# A nanobody against a Microvirga DUF6538 domain-containing protein

Target sequence: MVLKMASPWKDPKSGVFYLRVRVPTDLRAKVKGQTIGLPIGDKIVQAKAGETVKASLRTRDPREAKVRFSTALTALNDYWEAVRKGSQRLS

Starting nanobody sequence: QVQLVESGGGLVQAGGSLRLSCAASGYTSNLYFMGWFRQAPGKEREGVAAMFISEGLLLYADSVKGRFTISRDKGKNTVYLQMDSLKPEDTATYYCAAHYPGGSGGSQFQWGQGTQVTVSS

The site on this DUF6538 domain-containing protein has three parts: a stretch of strands and turn from Gln34 to Gln46, a helical face from Thr71 to Lys85, and a tail from Gly86 to Leu90. The nanobody meets it mainly through its three binding loops, CDR1, CDR2 and CDR3. Both chains are numbered sequentially, without an antibody numbering scheme.

All structures and binding outcomes here are computed predictions, not measurements. Each design is built from and compared with the baseline, the best sequence so far. Substitutions are always in the nanobody.

## The three loops across the site

Design 1 is Asn30→Ser/Tyr32→Gln/Leu59→Gly/Gly105→Gln. Asn30 rests on target Gly86 and Ser87, Leu59 lies on target Pro39, Asp42 and Ile44, and Gly105 has no steady partner. Tyr32 sits among target Ile36, Ala75, Asp78 and Tyr79, hydrogen-bonding to the backbone of Gly37 and Ala75.

This design is far less likely to bind, by the model, which cannot place it with confidence. Giving up both an aromatic ring and a leucine probably removes too much packing surface.

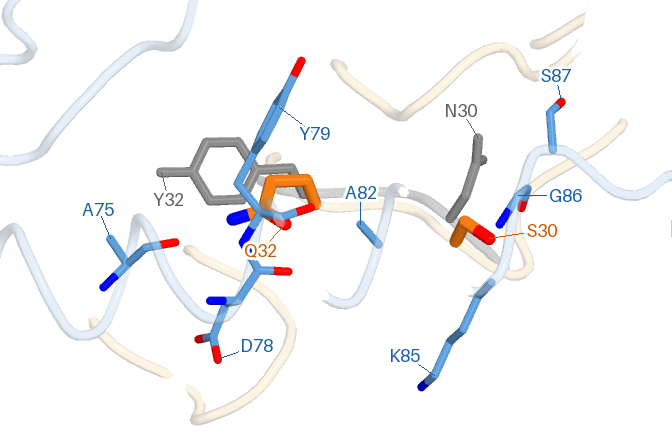
Tyr32→Gln and Asn30→Ser laid onto the baseline pose, with old side chains gray, new ones orange, and target residues, including Ala75, Tyr79 and Gly86, blue. Throughout, dashed lines are the polar contacts of just the one model drawn; some don't hold up in repeat predictions, and the text doesn't count them.

Design 2 is Ser54→Arg/His99→Gln/Gln108→Tyr/Phe109→Tyr. In CDR2, Ser54 touches target Asp78. In CDR3, His99 hydrogen-bonds to the target's Gly37 backbone, Gln108 meets target Gln34, and Phe109 grazes target Gln46.

The modelled interface improves, and all four substitutions enter the baseline. Arg54 lies along target Asp78 and Glu81, an acidic patch suited to its charge despite nearby Lys85. Gln99 bonds to the backbone of both Thr35 and Gly37 on the target, Tyr108 covers Thr35, and Tyr109 makes only light contact. Charge complementarity and backbone bonding may both contribute, but the credit cannot be divided.

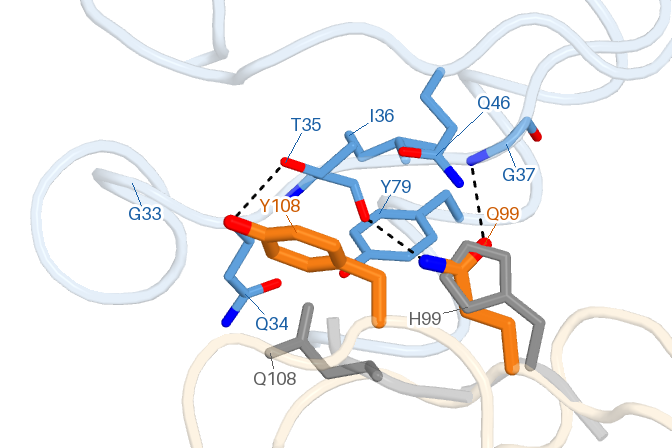
His99→Gln and Gln108→Tyr beside target Gln34, Thr35 and Gly37.

Design 3 is Phe52→Ile/Arg54→Asn/Glu55→Ile/Tyr108→Leu. Phe52 spans target Pro39 and Ala75, Arg54 and Glu55 both adjoin target Asp78, and Tyr108 covers target Thr35.

The combination is expected to hurt. Ile55 packs against target Thr74 and Asp78, but the other new side chains only brush the surface, and the nanobody loses contacts at target Asp42 and Lys43. The shorter replacements seem to leave a looser fit.

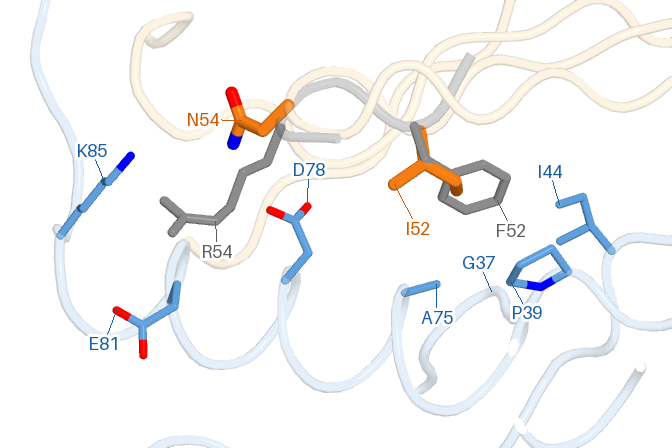
Phe52→Ile and Arg54→Asn near target Pro39, Ala75, Asp78 and Glu81.

## The strand edge and its surroundings

Design 4 makes one substitution, Gln99→Asn, shortening the side chain that bonds to the backbone of target Thr35 and Gly37.

This is computed to be strongly unfavorable. Asn99 keeps those bonds, and contacts elsewhere shift only modestly, so the contacts do not explain the size of the loss. Possibly the shorter amide reaches the strand only by straining CDR3.

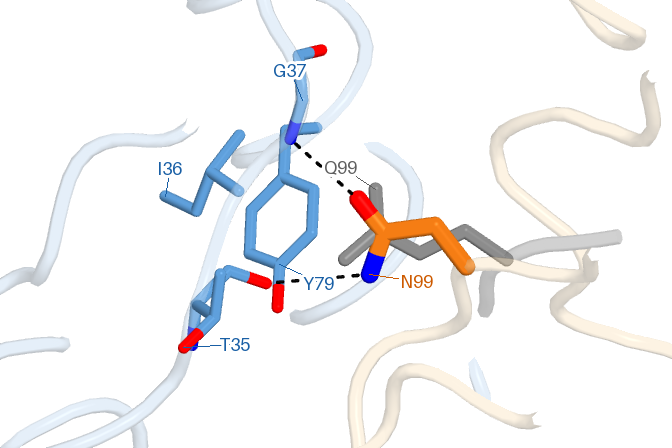
Gln99→Asn beside target Thr35, Ile36 and Gly37.

Design 5 is Tyr32→His/Phe33→Val/Leu57→Val/Gly102→Pro. Tyr32 lies between the target's strand and helix, Phe33 covers target Ile44, Leu57 touches target Pro39 and Thr71, and Gly102 skims target Gln34.

The modelled interface deteriorates sharply, leaving no reliable pose. Three packing side chains shrink while proline restricts the CDR3 backbone, and any of these could be responsible.

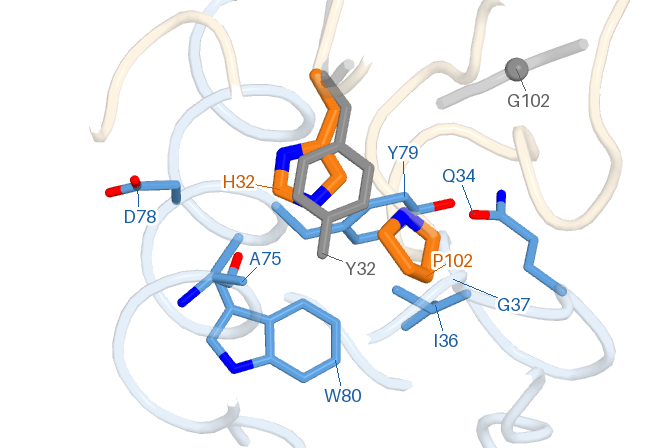
Tyr32→His and Gly102→Pro laid onto the baseline pose near target Gln34, Ile36 and Tyr79.

Design 6 is Ser29→Arg/Phe33→Ser/Phe52→Met/Arg54→Lys. Ser29 bonds to the target's Gln88 backbone, the phenylalanines cover target Ile44, Pro39 and Ala75, and Arg54 faces the acidic patch.

Binding becomes far less likely, by the model, and the docking is uncertain. Lysine preserves the charge at position 54, so suspicion falls more on the lost rings, or on placing arginine near the target's basic Lys85 and Arg89.

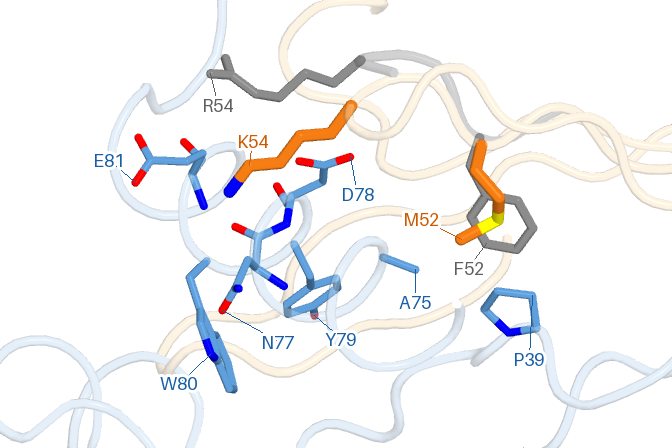
Phe52→Met and Arg54→Lys laid onto the baseline pose near target Pro39, Ala75, Asp78 and Glu81.

Design 7 is Phe52→Trp/Gln99→Met/Pro101→Trp/Tyr108→His. Phe52 packs on target Pro39 and Ala75, Gln99 and Tyr108 meet the target strand, and Pro101 nests against target Tyr79, Ala82 and Val83.

These substitutions are expected to hurt badly, and no dependable complex emerges. Methionine cannot reproduce the amide's hydrogen bonds, and the tryptophans may overfill spaces occupied by smaller rings.

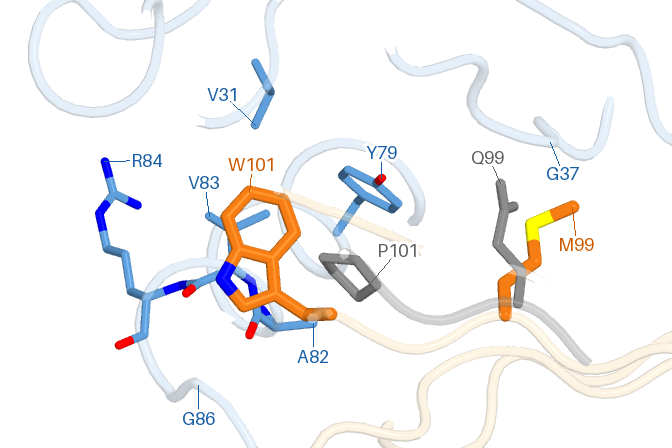
Pro101→Trp and Gln99→Met laid onto the baseline pose near target Gly37, Tyr79, Ala82 and Val83.

## Where strand and helix meet

Design 8 is Tyr32→Thr/Arg54→Asn/Leu59→Trp/Tyr108→Phe. Tyr32 bridges target Ile36, Gly37, Ala75 and Tyr79, while Arg54 lies on the acidic patch. Leu59 covers target Pro39 and Asp42 through Ile44, and Tyr108 covers target Thr35.

The result is computed to be highly unfavorable. Trp59 keeps the leucine's contacts and adds a bond to the target's Gly41 backbone, and Asn54 bonds to target Asp78. However, Thr32 reaches only target Tyr79, Phe108 has no steady partner, and CDR1 loses contacts with the tail. The new hydrogen bonds apparently cannot repay the lost packing.

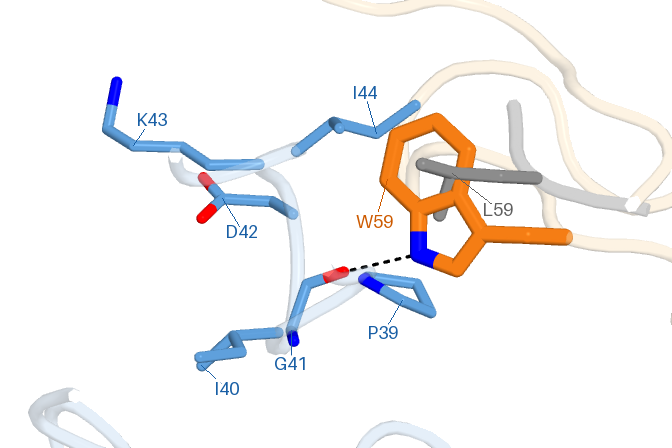
Leu59→Trp against target Pro39, Gly41, Asp42, Lys43 and Ile44.

Design 9 is Tyr32→His alone, at the ring that touches target Ile36, Ala75 and Tyr79 and bonds to Gly37.

By the model, the nanobody is much less likely to bind. His32 retains the bond and the contacts with target Ala75 and Tyr79, but no longer packs on Ile36. A smaller, more polar ring probably fills this largely hydrophobic groove poorly. This substitution alone could account for much of the loss in design 5.

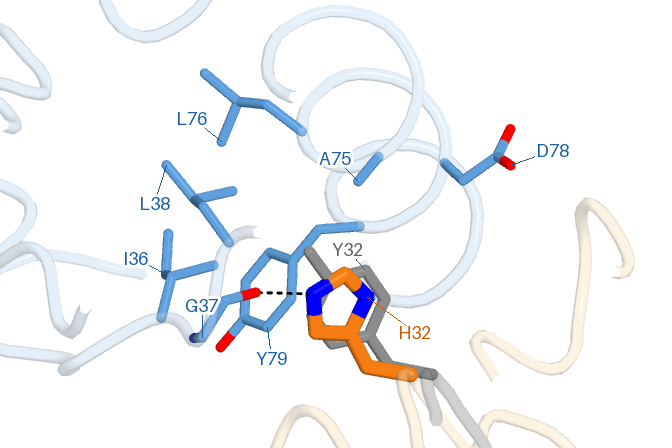
Tyr32→His among target Ile36, Gly37, Ala75 and Tyr79.

Design 10 is Tyr32→Trp/Glu55→Asp/Gly102→Lys/Tyr108→Arg. Tyr32 occupies the groove, Glu55 sits against the like-charged target Asp78, and Gly102 and Tyr108 lie by target Gln34 and Thr35, respectively.

The modelled interface deteriorates severely, with no convincing placement. Tryptophan may be the wrong shape for the groove, though the two new positive charges in CDR3 cloud that inference. Asp55 also retains the negative charge.

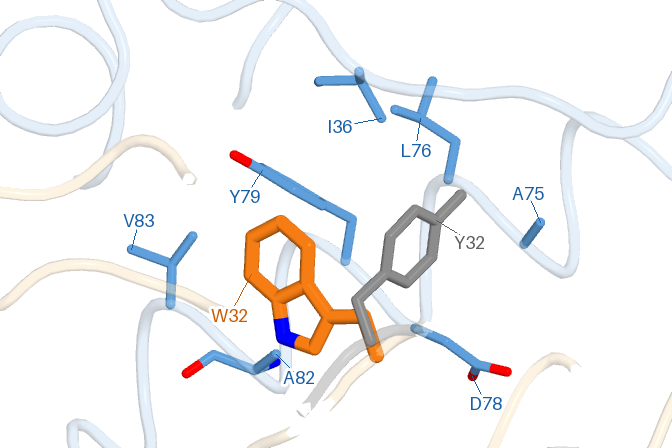
Tyr32→Trp laid onto the baseline pose among target Ile36, Ala75 and Tyr79.

## The helix end and the tail

Design 11 is Gly26→Leu/Pro101→Arg/Tyr108→Phe/Tyr109→Leu. Gly26 makes a backbone-to-backbone bond with target Leu90, and Pro101 fits against target Tyr79, Ala82 and Val83. Tyr108 covers target Thr35, with Tyr109 lightly touching the strands.

The set is expected to hurt considerably. Arg101 gains a salt bridge to target Asp78 but leaves Val83, and Phe108 packs on target Thr35 and Gln46. Neither leucine finds a steady partner, and the nanobody's Thr28 and Asn30 lose contacts around the tail. The salt bridge seems insufficient to offset a loosened CDR1 and the loss of a rigid proline.

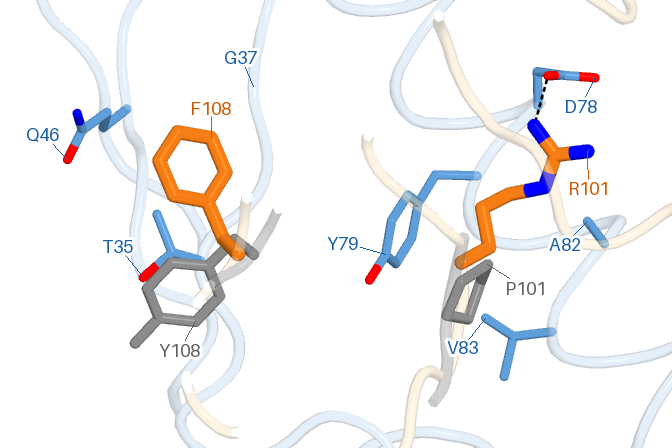
Pro101→Arg and Tyr108→Phe near target Thr35, Gln46, Asp78 and Tyr79.

Design 12 is Ser29→Asp, replacing a residue that touches target Gln88 and bonds to its backbone.

Predicted binding is essentially unchanged, so the baseline keeps serine. Asp29 forms a salt bridge with target Arg89 and a backbone hydrogen bond with Lys85, while the nanobody's Thr28 and Asn30 lose packing on target Leu90 and Gly86. The gains and losses appear to cancel.

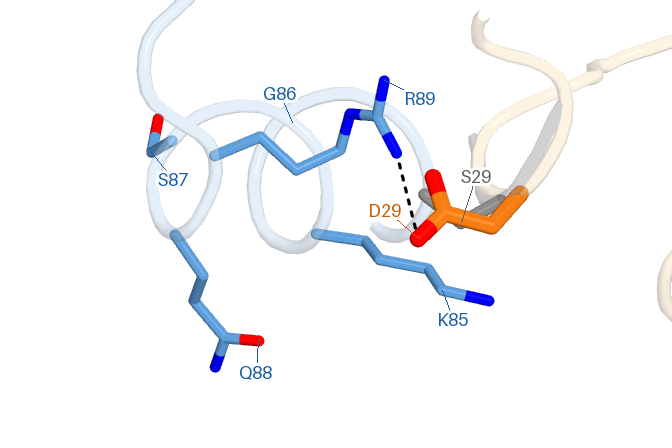
Ser29→Asp beside target Lys85, Gln88 and Arg89.

Design 13 is Thr28→Leu/Asn30→His/Arg54→Asn/Tyr109→Leu. Thr28 touches target Leu90, and Asn30 lies on target Ala82, Gly86 and Ser87, bonding to the Gly86 backbone. Arg54 faces the acidic patch, and Tyr109 grazes the strands.

The modelled interface holds about level, and nothing is carried forward. His30 bonds to the target's Lys85 backbone, Asn54 bonds to target Asp78, and the leucines make no steady contact. Alternative polar contacts seem able to compensate, so arginine is not indispensable at position 54 in this combination.

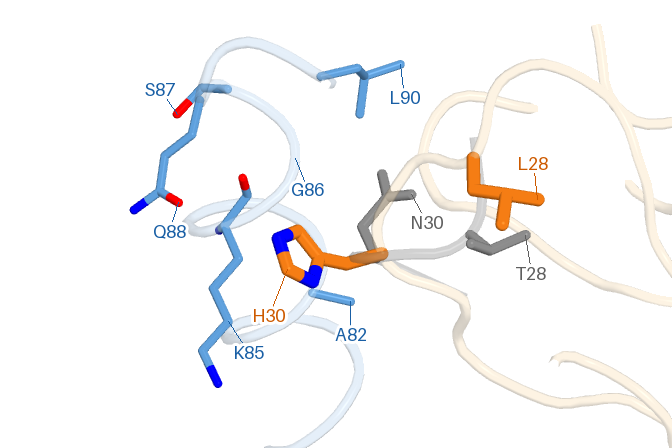
Asn30→His and Thr28→Leu near target Ala82, Lys85, Gly86 and Leu90.

## The helix face and the turn

Design 14 is Glu55→Ser. The glutamate lies against target Asp78, bringing two negative charges together.

The substitution is computed to be favorable and joins the baseline. Ser55 hydrogen-bonds to target Asp78 through both side chain and backbone. The neighboring Arg54 now forms a salt bridge with that aspartate and no longer crowds target Lys85. The likely gain is the exchange of charge repulsion for a small hydrogen-bond donor.

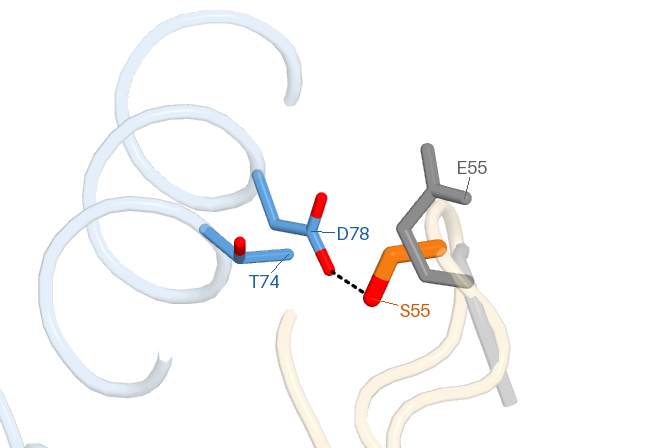
Glu55→Ser beside target Thr74 and Asp78.

Design 15 is Tyr27→Arg/Leu31→Ala/Phe33→Trp/Leu59→Gly. Tyr27 lies on target Gln88 and Arg89, Leu31 brushes target Ala82, Phe33 covers target Ile44, and Leu59 spans the turn from target Pro39 to Ile44.

This design is far less likely to bind, by the model. Trp33 still covers target Ile44, but the other three new residues have no steady contacts, and Arg54 loses its salt bridge. Glycine leaves the turn uncovered, as it would in design 1, and target Arg89 may repel Arg27.

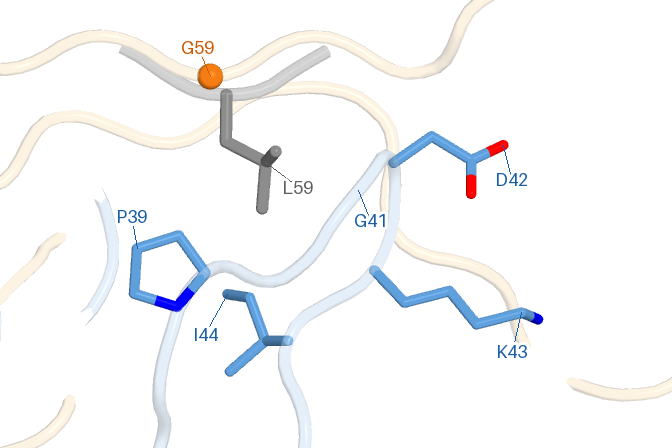
Leu59→Gly opposite target Pro39, Asp42, Lys43 and Ile44.

Design 16 is Leu57→Arg, at a CDR2 side chain resting on target Thr71.

The change is expected to hurt. Arg57 still touches target Thr71, but Phe52 loses its packing on target Ala75, and Ser55 loses its bonds to target Asp78. The long, charged side chain probably unsettles the seating of CDR2.

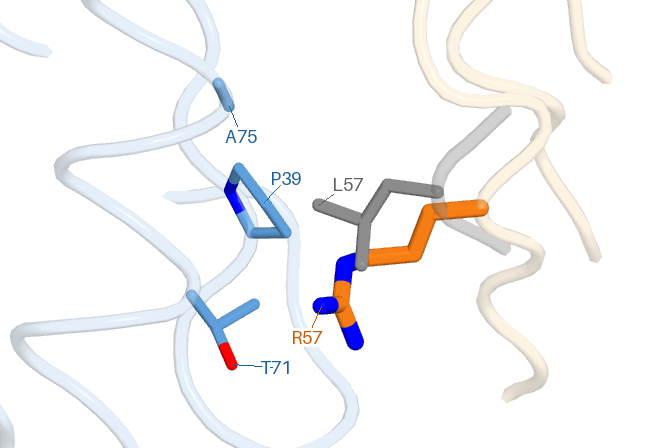
Leu57→Arg near target Pro39, Thr71 and Ala75.

## What the target wants from a binder

The best sequence is design 14, which carries Ser54→Arg/Glu55→Ser/His99→Gln/Gln108→Tyr/Phe109→Tyr. Its interface is confidently modelled, and it is predicted to be far more likely to bind than the starting nanobody.

Final nanobody sequence: QVQLVESGGGLVQAGGSLRLSCAASGYTSNLYFMGWFRQAPGKEREGVAAMFIRSGLLLYADSVKGRFTISRDKGKNTVYLQMDSLKPEDTATYYCAAQYPGGSGGSYYQWGQGTQVTVSS

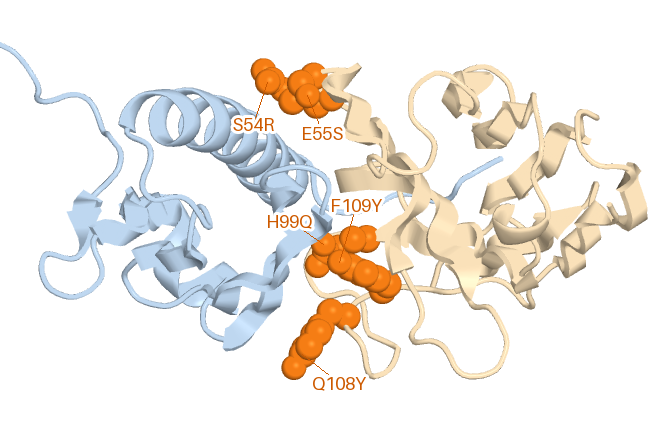
The final complex, with the target pale blue, the nanobody pale orange, and side chains that differ from the start as orange spheres.

The predictions favor tyrosine at nanobody position 32, filling the groove between strand and helix, and glutamine at 99, reaching the backbone of target Thr35 and Gly37. Even a modest substitution at either position is computed to be very costly. Opposite target Asp78, they favor a small neutral donor at 55, with arginine or another hydrogen-bond donor at 54. At 57, leucine is preferred to arginine.

Less certainly, because these positions change only in combinations, the predictions favor keeping Phe33, Phe52 and Leu59 over the target's Pro39, Ile44 and Ala75, Pro101 against the helix, and Tyr108 on the strand. CDR1 holds the tail largely through hydrogen bonds to its backbone and tolerates some variation at positions 28 to 30.

The predictions disfavor an acid beside target Asp78, the stripping away of hydrophobic packing, and new salt bridges or hydrogen bonds gained at the expense of the existing fit.